# Editing a nanobody against a Heyndrickxia polyketide cyclase

Target, polyketide cyclase from Heyndrickxia: MAHYKFETKWVFDASSSATMDQVWDVLRSHEYEKWWEGVKAKVLESGDESGIGELRESFFKTKLPYTLSFKNRLTALEKPHLIQLEAYGELEGTGTYHISKSNKLIEVIYIWDVITTKHWMNIMAPIMRPMFKWNHDQVMHQGAVGLAKHLNMKLVQG

Starting nanobody binder, numbered sequentially along its chain: EVKLVESGGGLVQPGGSLRLSCAASGSIFEDMAVGWYRQTPGKQRDLVADIGILGRTYYGDSVKGRFTISRDNTKNTVYLQMNSLKPEDTAVYYCYGKLAFGDPYWGQGTQVTVSS

A model of the two together, with the target as the first chain:
Amino acid sequence: MAHYKFETKWVFDASSSATMDQVWDVLRSHEYEKWWEGVKAKVLESGDESGIGELRESFFKTKLPYTLSFKNRLTALEKPHLIQLEAYGELEGTGTYHISKSNKLIEVIYIWDVITTKHWMNIMAPIMRPMFKWNHDQVMHQGAVGLAKHLNMKLVQG
Amino acid sequence: EVKLVESGGGLVQPGGSLRLSCAASGSIFEDMAVGWYRQTPGKQRDLVADIGILGRTYYGDSVKGRFTISRDNTKNTVYLQMNSLKPEDTAVYYCYGKLAFGDPYWGQGTQVTVSS
């Protein structure tokens, strides 16, 4: 088994009204299509009263001719600074959002730790890896722009 | 191209057992999440069970503890062992397979009927 980590950092100027609680609530929500262009989800299984254990199927429309999708389950929720999920099935891994505030800036760090098979690595190694990274960066940039617009923040980095 | 062929459906009494098999053609089976959905007339397909590329399983609440999913990558086959069958398990069971990107592949379905 090999691990590949993808890290994305979003920085927002939230000097007017947006709070870490609001950012956390939007990121925790399964209603991605309201703010994240090309991304939607549906709930397959409800979680507990806090939301832990909620299972979603997420769909990402990419620049490639395919839709990326996978199942993911919320595994840790510590409002307003932590959201963790595990992806199952066709793509396996752990996703973690870290939300923090420094002065007037809200920072979101997303870490995606992908677990791959040997066959997947052999097919994807030299030709497909840059294309997946580029596609990942495009999707994450769209998320940064969408969140900034949704909560009326200025996107500083993302 | 992947083709999925189910077998093992049929009529069974309540409390009985049945084993479904789904054989896949092609060389990409081990890169796919594979599993089973079921559908009753007039309803959407419900996920019954699936098993990921690393062997992690998921079961729907109504079948947890009664059904067991497994895969054999050397035979390109996914299995569903169904125990303690109930009339509400009556449905068409569809095998499916999916890569991380792209649309799922579906079998043609096999009827499971649980009736006295």

Every structure and binding outcome here is a computed prediction, not a measurement.

## Step 1: Proline in place of Leu99

Would this edit to the binder's CDR3 be worth keeping?

Result: No, predicted binding declines. Leu99 only grazes the target's Glu90, yet with proline the binder has no reliable placement. Proline's restricted backbone may distort the loop. The starting design remains the current lead.

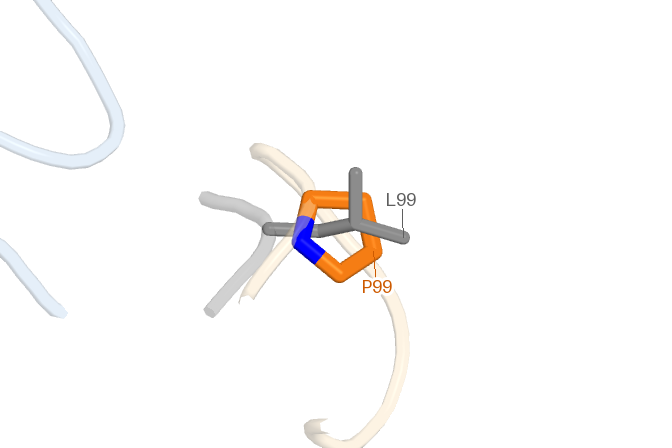
Proline (orange) in place of Leu99 (gray), with no target residue (blue elsewhere) near enough to draw. Dashes in these pictures mark polar contacts in a single prediction; some don't hold up in repeat predictions, and the text doesn't count them.

## Step 2: Phenylalanine in place of Tyr58, valine in place of Phe101

Does this pair improve binding?

Result: No, predicted binding is far worse. CDR2's Tyr58 rests against target Leu55, and CDR3's Phe101 against target Leu68, Trp120 and Phe132. The variant cannot be placed confidently. Valine may be too short for that hydrophobic patch, though neither edit is isolated.

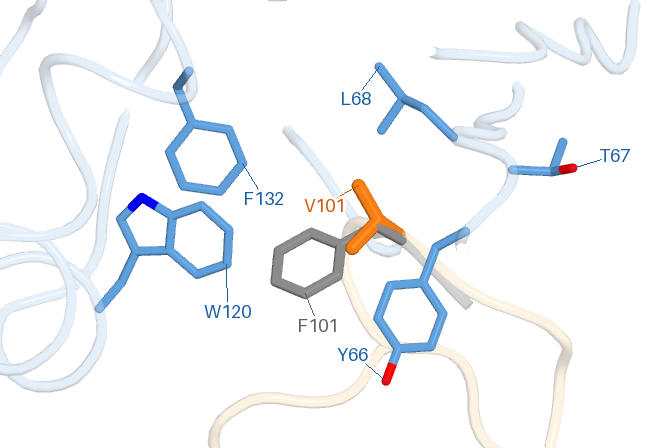
Valine in place of Phe101, overlaid on the earlier pose near target Leu68, Trp120 and Phe132.

## Step 3: Tyrosine in place of Arg56

Would this CDR2 edit make the binder better?

Result: Probably not; it looks worse. Arg56 forms a salt bridge with target Glu86 and lies against target Tyr88. Neutral tyrosine cannot replace the charge pair, perhaps explaining why no convincing pose emerges.

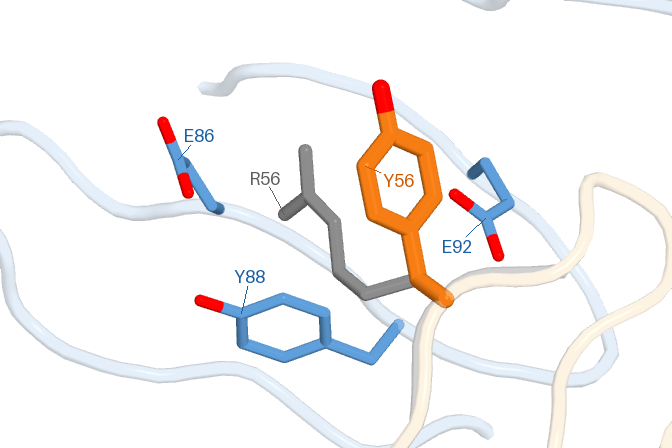
Tyrosine in place of Arg56, overlaid on the earlier pose near target Glu86, Tyr88 and Glu92.

## Step 4: Glutamate in place of Asp103

Would binding be better or worse with this longer CDR3 acid?

Result: Neither; predicted binding is similar. Asp103 has no consistent target contact, and glutamate merely brushes target Tyr66. Added packing from the binder's Ile53 and Arg56 brings no clear benefit, so the current lead stands.

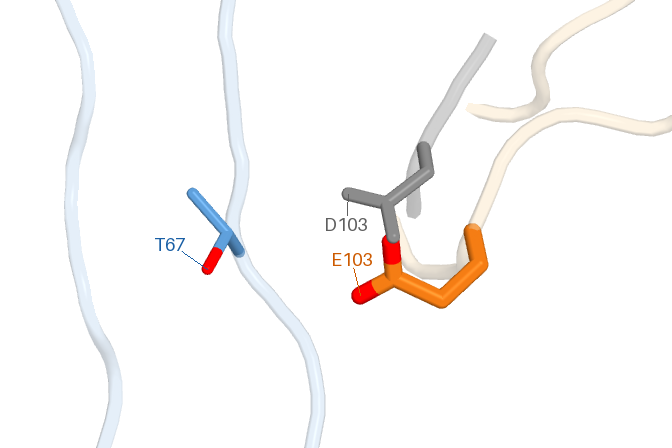
Glutamate in place of Asp103, near target Thr67.

## Step 5: Alanine in place of Gly52

Would an extra methyl group in CDR2 be worth adopting?

Result: No, predicted binding falls sharply, with no dependable pose. Gly52 lightly touches target Gly89 and Glu92. There may be no room for a side chain, or the loop may need glycine's backbone freedom.

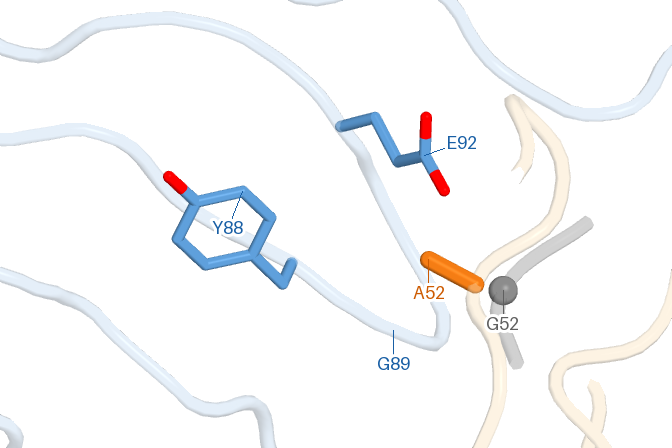
Alanine in place of Gly52, near target Tyr88, Gly89 and Glu92.

## Step 6: Lysine in place of Leu54, asparagine in place of Lys98

Do these edits help the binder hold its target?

Result: No, modelled binding is far worse and the pose uncertain. CDR2's Leu54 contacts target Met1 and Glu92, while CDR3's Lys98 hydrogen-bonds to target Ser69 and pairs with target Glu90. Losing that salt bridge could hurt, but either edit may be responsible.

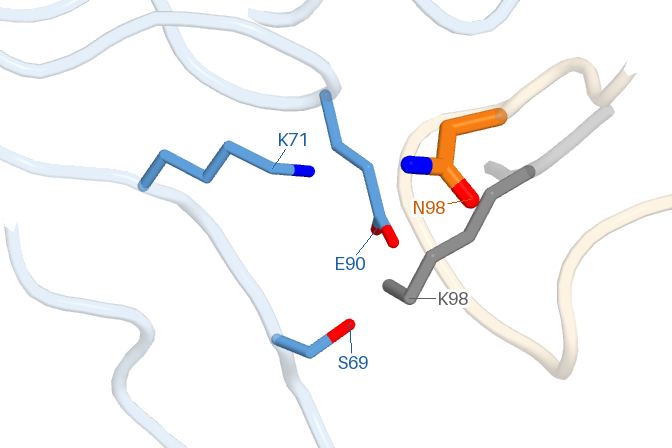
Asparagine in place of Lys98, near target Ser69, Lys71 and Glu90.

## Step 7: Tyrosine in place of Phe101, methionine in place of Gly102

Would these CDR3 edits improve the binder?

Result: Probably, yes; predicted binding improves. Phe101 contacts target Leu68, Trp120 and Phe132, whereas tyrosine meets target Phe70, Leu91 and Phe132. Gly102 only skims target Tyr66 and Thr67, whereas methionine reaches target Trp120. Together they seem to cover more hydrophobic surface, though neither earns separate credit. Both enter the current lead.

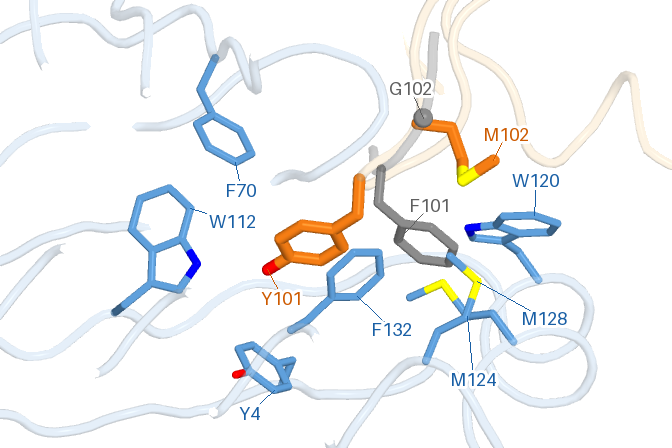
Tyrosine and methionine in place of Phe101 and Gly102, with the old binder overlaid on the new pose, near target Phe70, Trp120 and Phe132.

## Step 8: Glutamate in place of Asp103

Beside Tyr101 and Met102, would this edit leave binding better or worse?

Result: Better, by prediction, and it is carried forward. Both acids lie against target Tyr66. The gains appear elsewhere: binder Arg56 hydrogen-bonds to the backbone of target Ala87, and binder Tyr101 makes a backbone hydrogen bond with target Tyr66. The contrast with step 4 suggests that the extra length helps only in the altered loop.

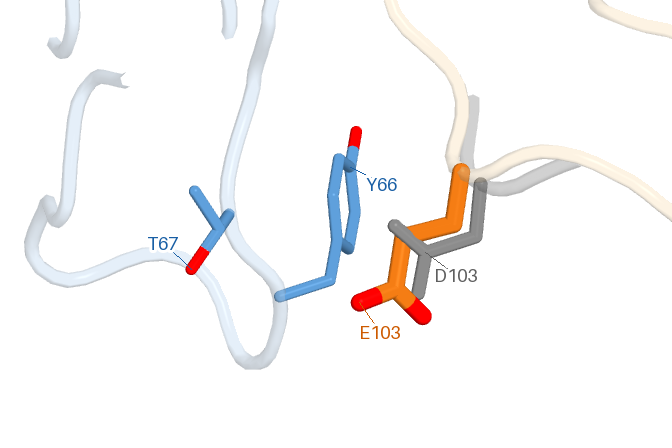
Glutamate in place of Asp103, near target Tyr66 and Thr67.

## Step 9: Alanine in place of Asp31

Would this CDR1 edit be worth keeping?

Result: No, predicted binding declines. Asp31 hydrogen-bonds to target Thr117 and His119 and also touches target Trp120. Alanine retains only packing against Thr117, suggesting that the polar contacts matter.

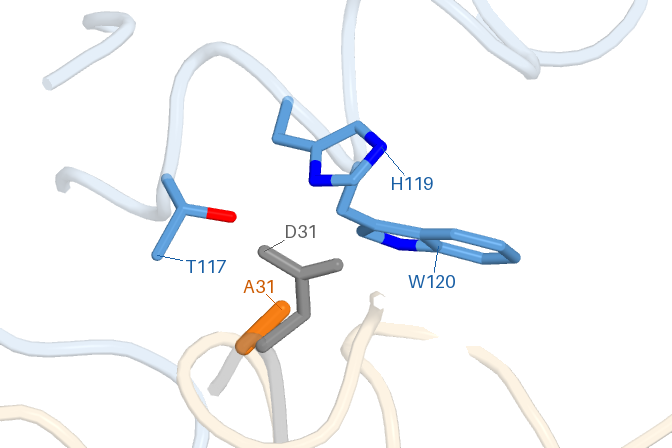
Alanine in place of Asp31, near target Thr117, His119 and Trp120.

## Step 10: Glycine in place of Arg56, isoleucine in place of Tyr101

Does this combination strengthen binding?

Result: No, computed binding drops steeply, leaving no trustworthy pose. In the current lead, Arg56 pairs with target Glu86 and Glu92. Tyr101 nestles among target Leu68, Phe70, Leu91 and Phe132 and hydrogen-bonds to target Trp112. Losing the charge, the ring or both could explain the drop.

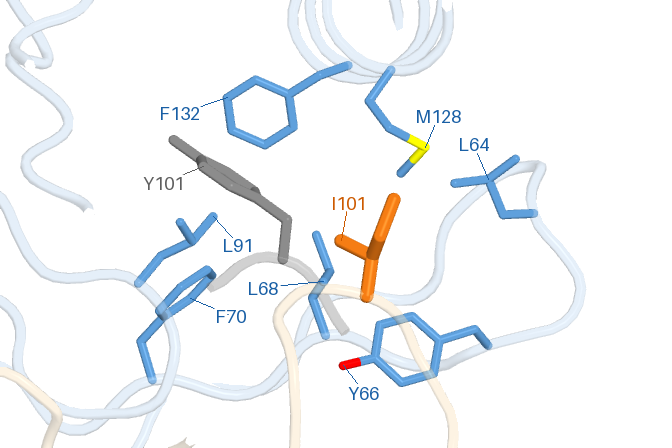
Isoleucine in place of Tyr101, near target Leu68, Phe70, Leu91 and Phe132.

## Step 11: Arginine in place of Tyr58, tyrosine in place of Lys98

Would these edits make a better binder?

Result: Probably not; it looks far worse and cannot be positioned reliably. Tyr58 leans on target Leu55 and Tyr88, a surface that may not welcome charge. Tyrosine cannot reproduce Lys98's salt bridge to target Glu90. The two effects cannot be separated.

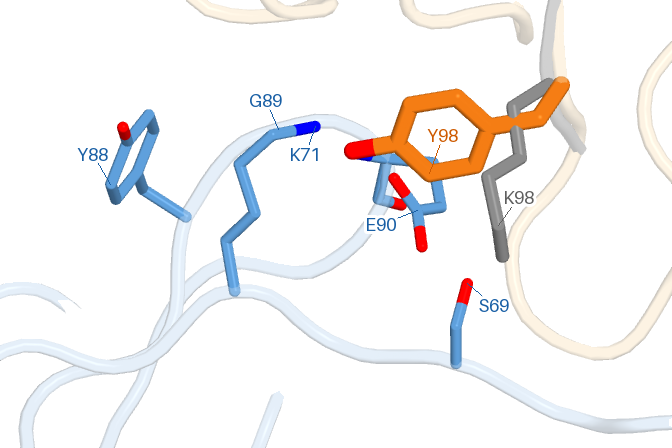
Tyrosine in place of Lys98, overlaid on the earlier pose near target Ser69, Lys71 and Glu90.

## Step 12: Phenylalanine in place of Tyr58

Would binding be better or worse without this hydroxyl?

Result: Neither; it is expected to be similar, and tyrosine stays. The ring keeps its contact with target Leu55 but loses target Tyr88. The hydroxyl seems dispensable, which points toward valine as the problem in step 2, although the surrounding sequence differs.

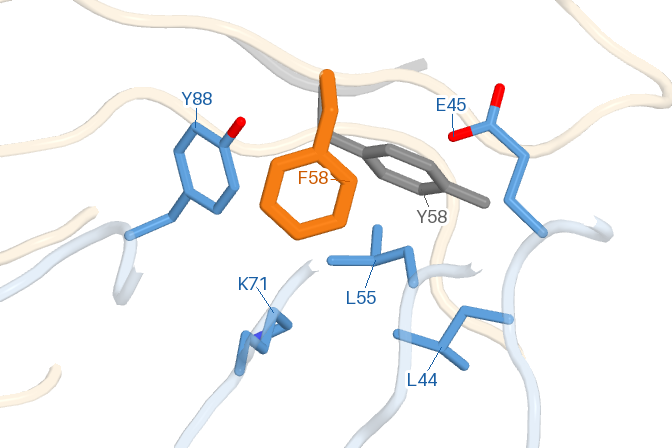
Phenylalanine in place of Tyr58, near target Leu55, Lys71 and Tyr88.

## Step 13: Glycine in place of Leu99

Would this CDR3 edit be worth adopting?

Result: No, predicted binding declines greatly. Leu99 now rests on target Trp120, while glycine makes no lasting contact. Binder Asp31 also loses packing against target Thr117 and His119. Alongside the proline result, this suggests that leucine helps shape the loop.

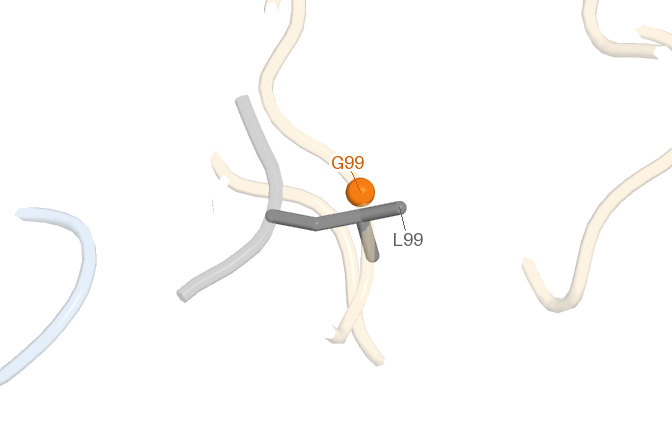
Glycine in place of Leu99, with the old binder overlaid on the new pose and no target residue near enough to draw.

## Step 14: Phenylalanine in place of Asp31

Does an aromatic ring here improve binding?

Result: No, modelled binding is far worse. Phenylalanine still touches target Thr117, His119 and Trp120, but loses aspartate's hydrogen bonds. Those gained in step 8 disappear too. Packing apparently cannot replace polar recognition here.

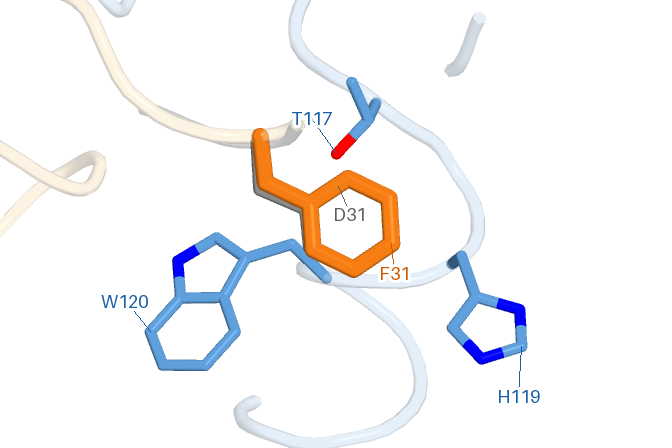
Phenylalanine in place of Asp31, near target Thr117, His119 and Trp120.

## Step 15: Isoleucine in place of Leu54, glutamine in place of Glu103

Would this pair make the binder better?

Result: Probably not; it looks unchanged, so neither is kept. Isoleucine retains contact with target Glu92 but loses target Met1. Glutamine, like glutamate, lies against target Tyr66, hinting that this position's charge is not essential.

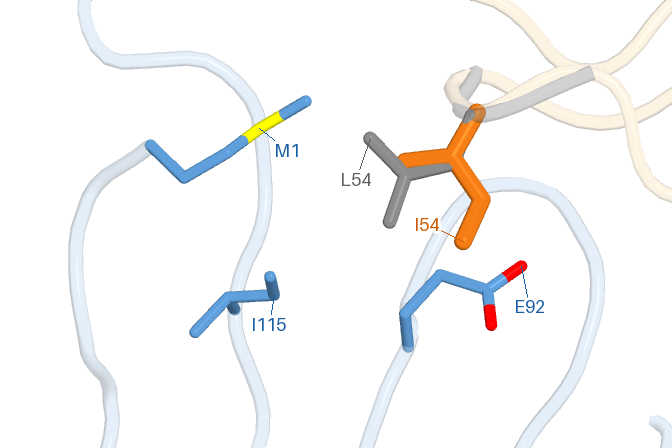
Isoleucine in place of Leu54, near target Met1, Glu92 and Ile115.

## Step 16: Tyrosine in place of Asp31, aspartate in place of Arg56

Would binding be better or worse after these edits?

Result: Far worse, by prediction, with no credible pose. A bulky ring replaces the small hydrogen-bond partner of target Thr117 and His119, and an acid replaces the positive partner of target Glu86 and Glu92. Poor fit, charge repulsion or both may contribute.

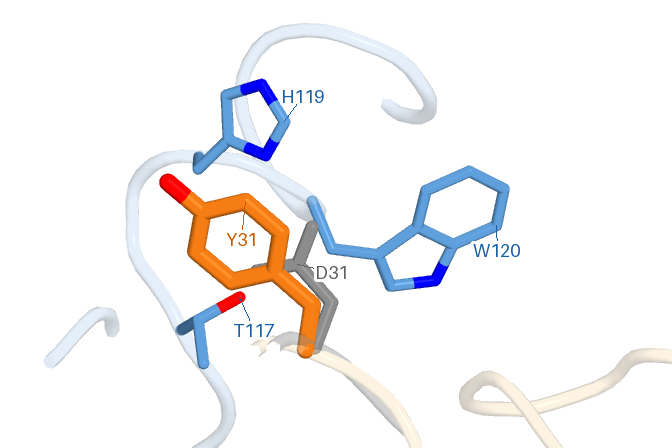
Tyrosine in place of Asp31, overlaid on the earlier pose near target Thr117, His119 and Trp120.

## Step 17: Leucine in place of Tyr58

Would this CDR2 edit be worth keeping?

Result: Yes, predicted binding improves, and it joins the current lead. Leucine preserves contact with target Leu55 and Tyr88 and adds target Lys71. In the binder's framework, Tyr37 gains hydrogen bonds to target Glu57 and Lys71, and Leu47 meets target Leu44. Since phenylalanine changes little, leucine's smaller size may be what lets the framework approach.

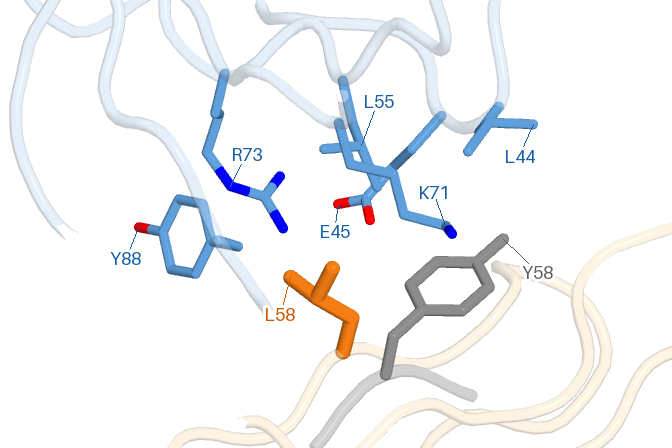
Leucine in place of Tyr58, near target Leu44, Leu55, Lys71 and Tyr88.

## What this target wants

The best design carries Leu58, Tyr101, Met102 and Glu103. Its interface is confidently modelled, and its predicted binding is far better than the starting design's.

Final sequence: EVKLVESGGGLVQPGGSLRLSCAASGSIFEDMAVGWYRQTPGKQRDLVADIGILGRTLYGDSVKGRFTISRDNTKNTVYLQMNSLKPEDTAVYYCYGKLAYMEPYWGQGTQVTVSS

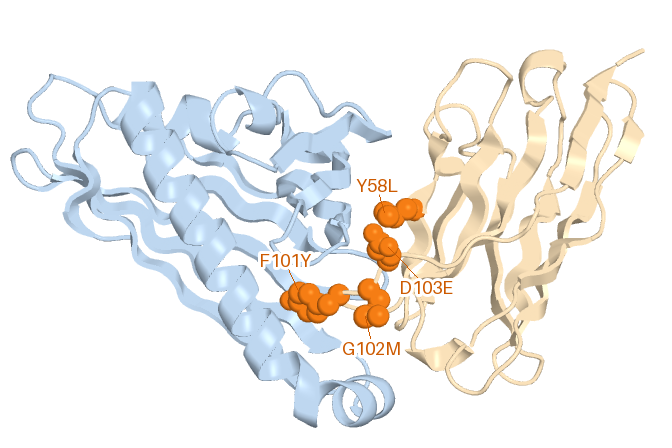
The final complex, with the target pale blue, the binder pale orange and the changed side chains as orange spheres.

The predictions favor a CDR3 that covers the target's hydrophobic surface around Phe70, Trp120 and Phe132, using leucine at binder position 99, tyrosine at 101 and methionine at 102. Beside them, position 103 suits a side chain of glutamate's length. In CDR2, leucine at 58 fares better than an aromatic ring.

They also favor a small hydrogen-bonding residue at binder position 31, facing target Thr117 and His119, and a positive charge at 56, facing target Glu86 and Glu92. Binder Lys98 appears to suit target Glu90, though it is only edited in pairs. Binder Asp50's salt bridge to target Lys71 and binder Ile53's backbone bond to target Gly89 persist, untested.

The predictions argue against alanine at binder position 52, proline or glycine at 99, nonpolar residues at 31 and removing the charge at 56. Less certainly, they also disfavor valine or isoleucine at 101.